Mutating a nanobody against argininosuccinate lyase

An arginine flanked by glycines marks this site on argininosuccinate lyase from Xanthomonadales. It lies in a loop, beside strands that offer threonines and exposed backbone. The binder is a 125-residue nanobody. All structures and binding outcomes here come from computation, and none is measured.

Target sequence, possibly a single domain: MRTVLLALSLFALPAVSHAYSFTITNSSSSRITGVEVSEDGRSWGYFDIGRGIPAGTSTEVVWDSSTDDSGCEWQVRATFADESVSDPTSFDFCEEDLEIEFDD

Starting nanobody: QVQLVESGGGSVQAGGSLRLSCVASGDTSSIYFVGWFRQAPGKEREGVAALDIESGLKYYADSVKGRFTVSLDNAKNTVYLQMNSLKPEDTALYYCAASDDDGYIDLSESDFDYWGQGTQVTVSA

Numbering is sequential along each chain, with no antibody scheme. At the start, the binder's D52 and E54 form salt bridges with target R51, while its F33 and Y104 rest against that arginine. Binder residues 58 to 60 run alongside target S58 and T59. Each trial mutates the best design so far, called the reference.

Trial 1. The Y32M+S55G variant is predicted to bind less avidly than the reference. Y32 in CDR1 only grazes target R51, and S55 in CDR2 only grazes target G50. The variant has no reliable modelled pose, and such faint contacts do not explain the loss. Both mutations are dropped.

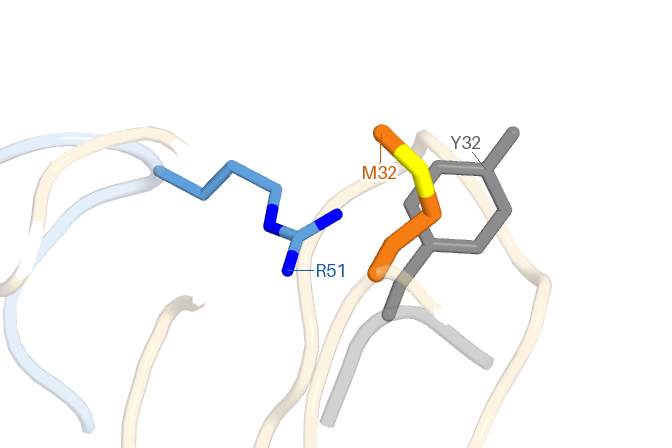
Y32M beside target R51, with the old side chain in gray, the new one in orange and the target in blue. In every panel, a dashed line is a polar contact in that particular model; only those that persist from model to model count as bonds in the text.

Trial 2. Here Y104Q+D106Y, both in CDR3, sharply lowers predicted binding. Y104 lies against target R31 and R51, as aromatic rings often do with arginines, while D106 just reaches target R31 and P54. The variant cannot be placed with confidence. Losing the ring, replacing the acid with a bulky group, or both could be responsible. The reference stays.

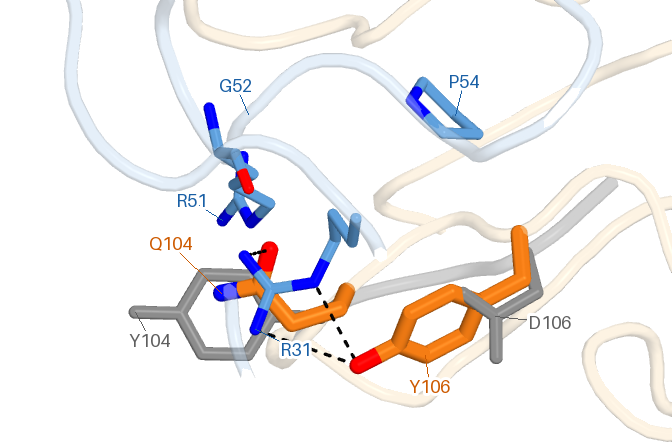
Y104Q+D106Y with target R31, R51, G52 and P54.

Trial 3. Y59F may make the binder more potent than the reference, according to the prediction. In CDR2, Y59 hydrogen-bonds to the backbone of target G52 and sits against target I53, P54, T57 and T59. Phenylalanine gives up the hydrogen bond but keeps the packing and extends it to G52, while binder Y104 gains contact with target T33. This patch seems to suit a plain nonpolar ring. Y59F enters the reference.

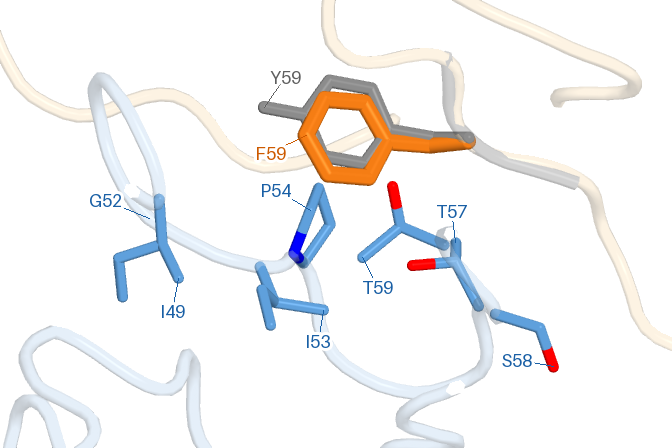
Y59F among target I49, G52, I53, P54, T57, S58 and T59.

Trial 4. The bottom line on S55Q is poorer predicted binding. The longer glutamine settles against target G50, which serine hardly reaches, but binder Y104 loses target T33. An added contact need not help, perhaps because a flexible polar side chain gains little from a glycine. S55 stays.

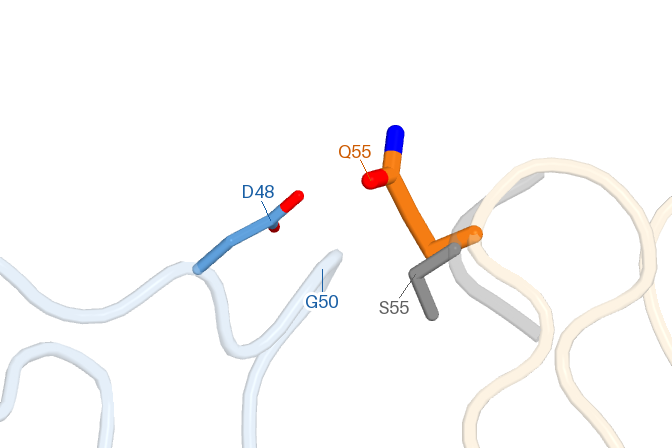
S55Q near target D48 and G50.

Trial 5. The E54R variant is expected to bind far less avidly than the reference. E54 in CDR2 forms a salt bridge with target R51, and its replacement leaves no credible pose. The reversal would bring like charges together, a plausible cause of the loss. E54 is retained.

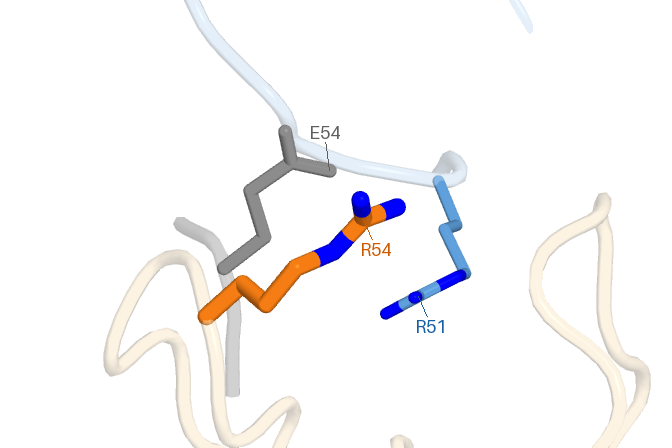
E54R beside target R51.

Trial 6. Here Y32G+G103P+L107F keeps predicted binding about steady. Binder G32 trades the tyrosine's packing on target R51 for a backbone hydrogen bond. In CDR3, P103 makes a backbone hydrogen bond to target R31, and F107 leans on target P54 and T57, which leucine only brushes. However, binder E54 loses its salt bridge, and Y104 leaves target T33 and R51. Gains and losses appear to cancel, and the reference is unchanged.

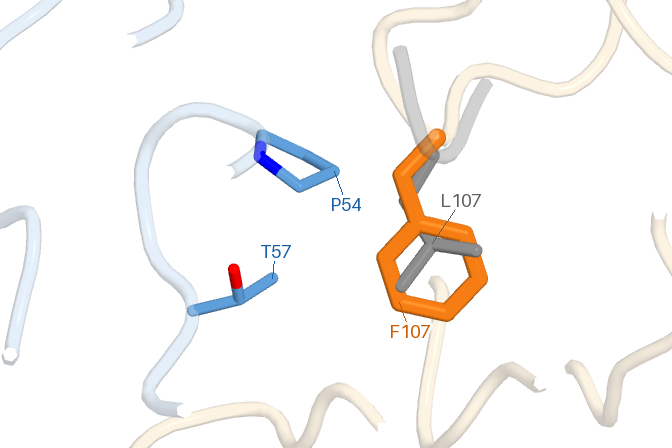
L107F with target P54 and T57.

Trial 7. K58P may render the binder less potent than the reference, the model suggests. This CDR2 position keeps its backbone hydrogen bond to target T59, though binder Y104 again loses target T33. Proline's restricted backbone could strain the segment lying along the target strand, but the local contacts show no clear cause. K58 stays.

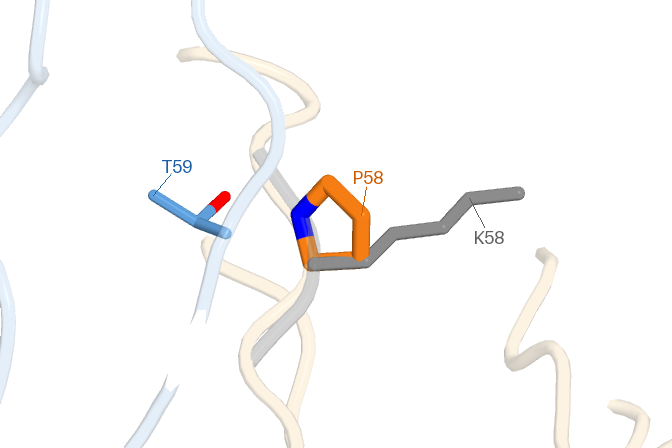
K58P next to target T59.

Trial 8. The bottom line on E54Q+D102P+D106N is much poorer predicted binding. In the reference, binder E54 and D106 form salt bridges with target R51 and R31, respectively, and D102 in CDR3 makes a backbone hydrogen bond to R51. No dependable pose emerges for the variant. Removing so much negative charge near arginines is a reasonable explanation, although the proline could also distort CDR3. None is kept.

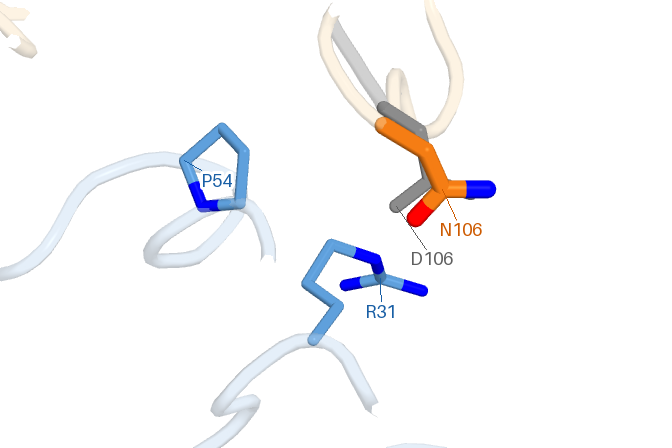
D106N near target R31 and P54.

Trial 9. The I105V+E109D variant is predicted to bind more avidly than the reference. Each mutation shortens a CDR3 side chain while preserving its character. Position 105 still only skims target R31 and P54, and position 109 has no lasting target contact before or after. The contacts do not account for the gain. Both mutations join the reference.

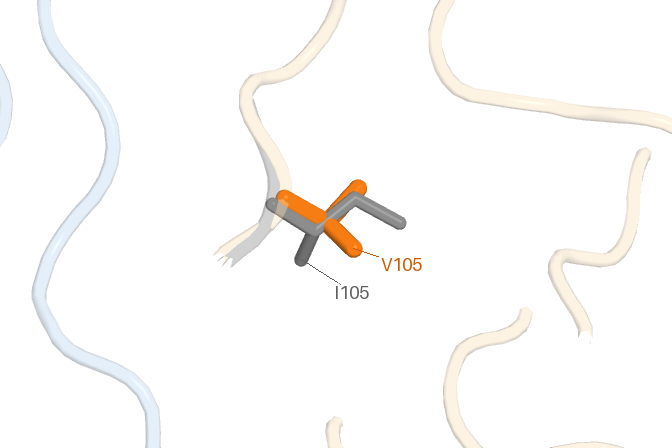
I105V, with no target residue close enough to be drawn.

Trial 10. Here L107I lowers predicted binding. Leucine in CDR3 rests on target T57, whereas isoleucine rests on target P54. The two are equal in size, but isoleucine branches closer to the backbone, so shape may matter here as well as hydrophobicity. L107 remains.

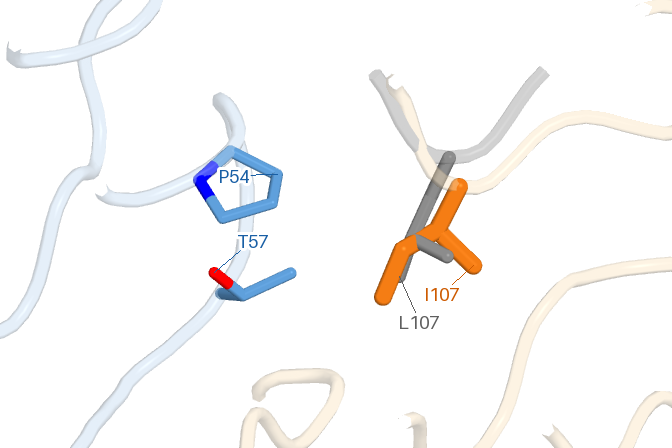
L107I with target P54 and T57.

Trial 11. D106Y may leave the binder far less potent than the reference, by this prediction. D106 forms a salt bridge with target R31, and the tyrosine variant has no trustworthy pose. Lost charge, added bulk or both may be to blame. This mutation could also explain trial 2, although the reference has since changed. D106 stays.

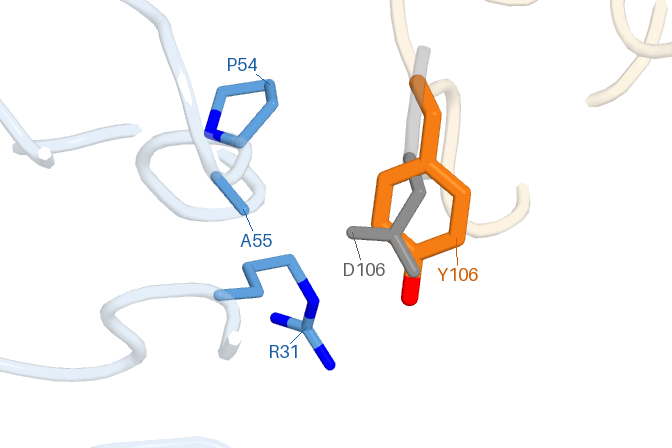
D106Y near target R31, P54 and A55.

Trial 12. The bottom line on D52E+L57M+Y104L is greatly improved predicted binding. In CDR2, E52 keeps the aspartate's salt bridge to target R51 and its hydrogen bond to that residue's backbone, and the longer chain also packs against target G50 and R51. M57 holds target I49 and reaches target T59. L104 exchanges the tyrosine's contacts with target R31, T33, R51 and G52 for target P54. Elsewhere in CDR3, D102 presses on target R51, V105 forms a backbone-to-backbone hydrogen bond with target A55, and D106 gives up its salt bridge to rest on A55. A closer fit around the target loop may explain the gain, but no single mutation can be credited. All three enter the reference.

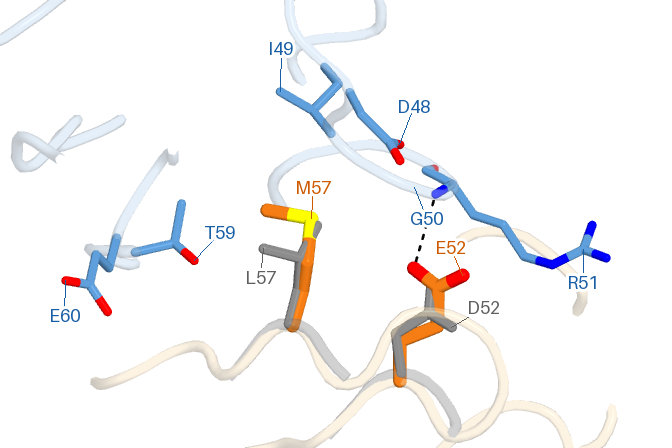
L57M and D52E with target D48, I49, G50, R51, T59 and E60.

Trial 13. The F33Y variant is expected to bind about as well as the reference. F33 in CDR1 lies against target R51, whereas tyrosine makes only glancing contact, and binder D102 also loses its packing there. These contacts seem dispensable while the rest of the interface holds. F33 is kept.

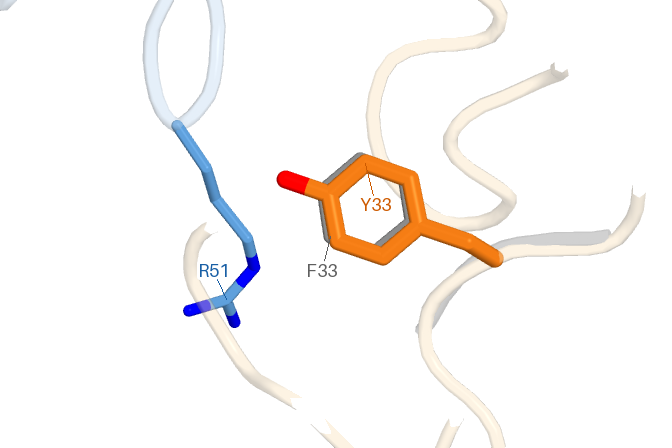
F33Y beside target R51.

Trial 14. Here F59L+L104V+V105M sharply lowers predicted binding. The reference's F59 covers target G52, I53, P54, T57 and T59, its L104 meets target P54, and its V105 bonds to the backbone of target A55. The variant yields no convincing pose. Smaller side chains at 59 and 104 may leave gaps around P54, and methionine could crowd the loop, but these effects cannot be separated. The reference stands.

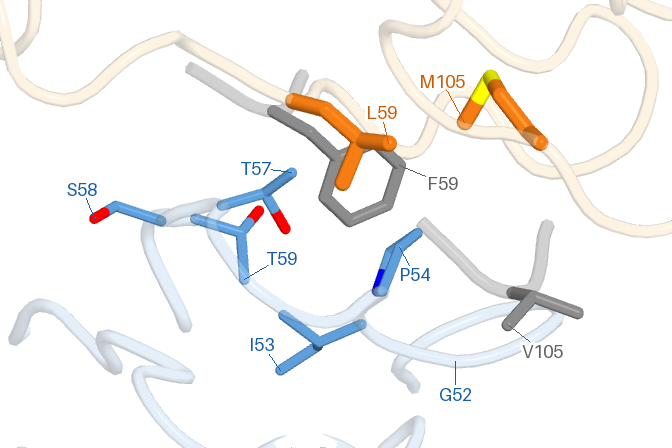
F59L and V105M with target G52, I53, P54, T57, S58 and T59.

Trial 15. G103S may leave predicted potency roughly equal to that of the reference. Glycine in CDR3 has only marginal contact with target R31 and R51, while serine packs against R31. There appears to be room for a small side chain, with no evident benefit. G103 stays.

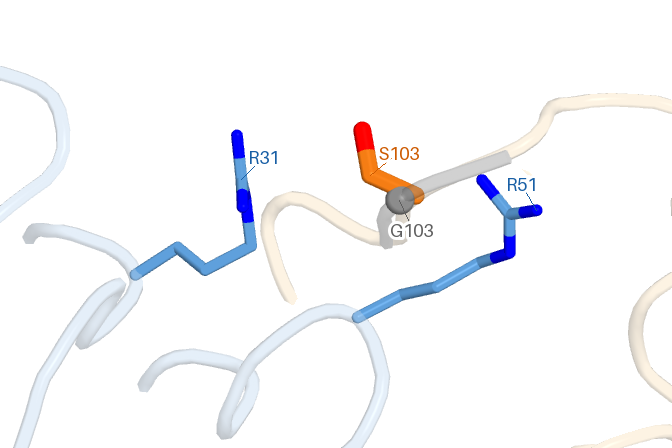
G103S near target R31 and R51.

Trial 16. The bottom line on M57Y+K58H+D106Y is much poorer predicted binding. The mutations replace a methionine lying on target I49 and T59, a lysine with a backbone bond to T59, and an aspartate resting on target A55. The variant's pose is uncertain. Since D106Y is damaging alone in trial 11, this result says little about the other two. With the salt bridge to target R31 already gone, bulk at 106 is a plausible problem. All are dropped.

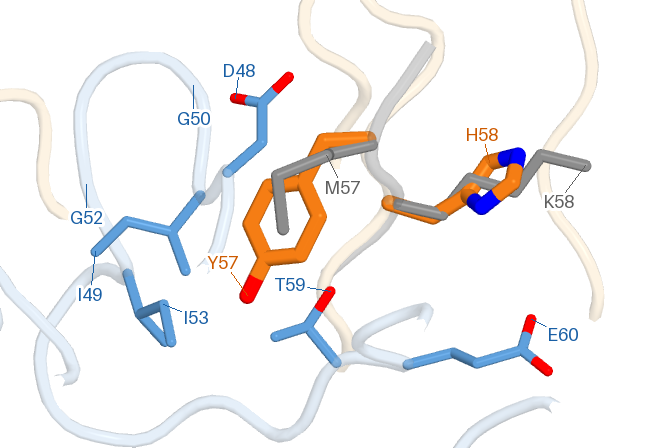
M57Y and K58H, with the variant laid onto the earlier design's pose, near target D48, I49, G50, G52, I53, T59 and E60.

Trial 17. The E52S variant is predicted to bind far less avidly than the reference. E52 combines packing on target G50 and R51 with a salt bridge and a hydrogen bond to the R51 backbone. Serine keeps no stable target contact, and binder Y32 also loses its packing on R51. Serine probably lacks both the reach and the charge for this role. E52 stays.

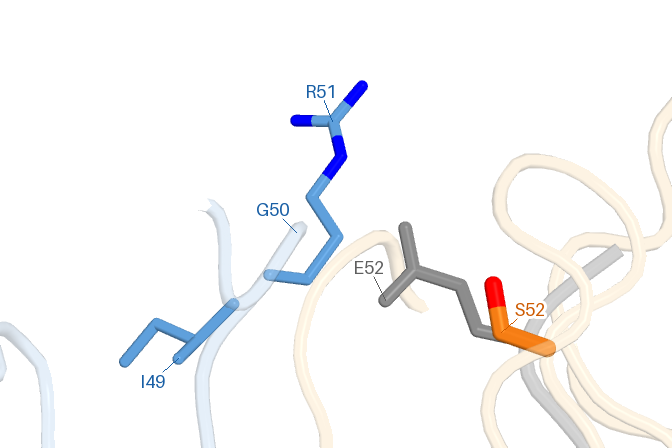
E52S with target I49, G50 and R51.

The best design is the reference from trial 12, carrying D52E+L57M+Y59F+Y104L+I105V+E109D. It has a confidently modelled interface and is predicted to bind far better than the starting nanobody.

Final nanobody: QVQLVESGGGSVQAGGSLRLSCVASGDTSSIYFVGWFRQAPGKEREGVAALEIESGMKFYADSVKGRFTVSLDNAKNTVYLQMNSLKPEDTALYYCAASDDDGLVDLSDSDFDYWGQGTQVTVSA

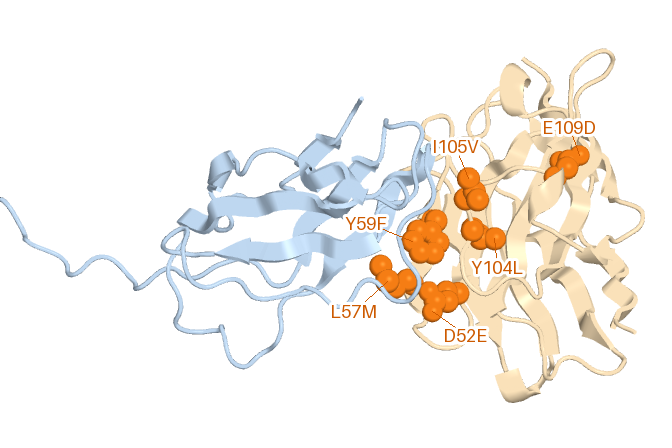
The final complex, with the target in pale blue, the binder in pale orange and side chains that differ from the start as orange spheres.

Against this target, the predictions favor acidic side chains around its R51, especially glutamate at binder position 52, supported by E54. They favor phenylalanine at binder position 59, spread over target G52, I53, P54, T57 and T59. The nonpolar M57, L104 and L107 meet target I49, P54 and T57, respectively, although the first two are supported only in combination with D52E.

The preferred model also relies on backbone hydrogen bonds, from binder K58, Y60 and V105 to target T59, S58 and A55, respectively, and includes a salt bridge from framework K65 to target E99. Binder positions 33 and 103 appear to tolerate modest changes.

The predictions argue most strongly against serine at binder position 52, arginine at 54 and tyrosine at 106, and less strongly against glutamine at 55, proline at 58 and isoleucine at 107. Overall, they favor negative charge facing the target's R51 and closely fitted nonpolar side chains along the loop and strand beside it.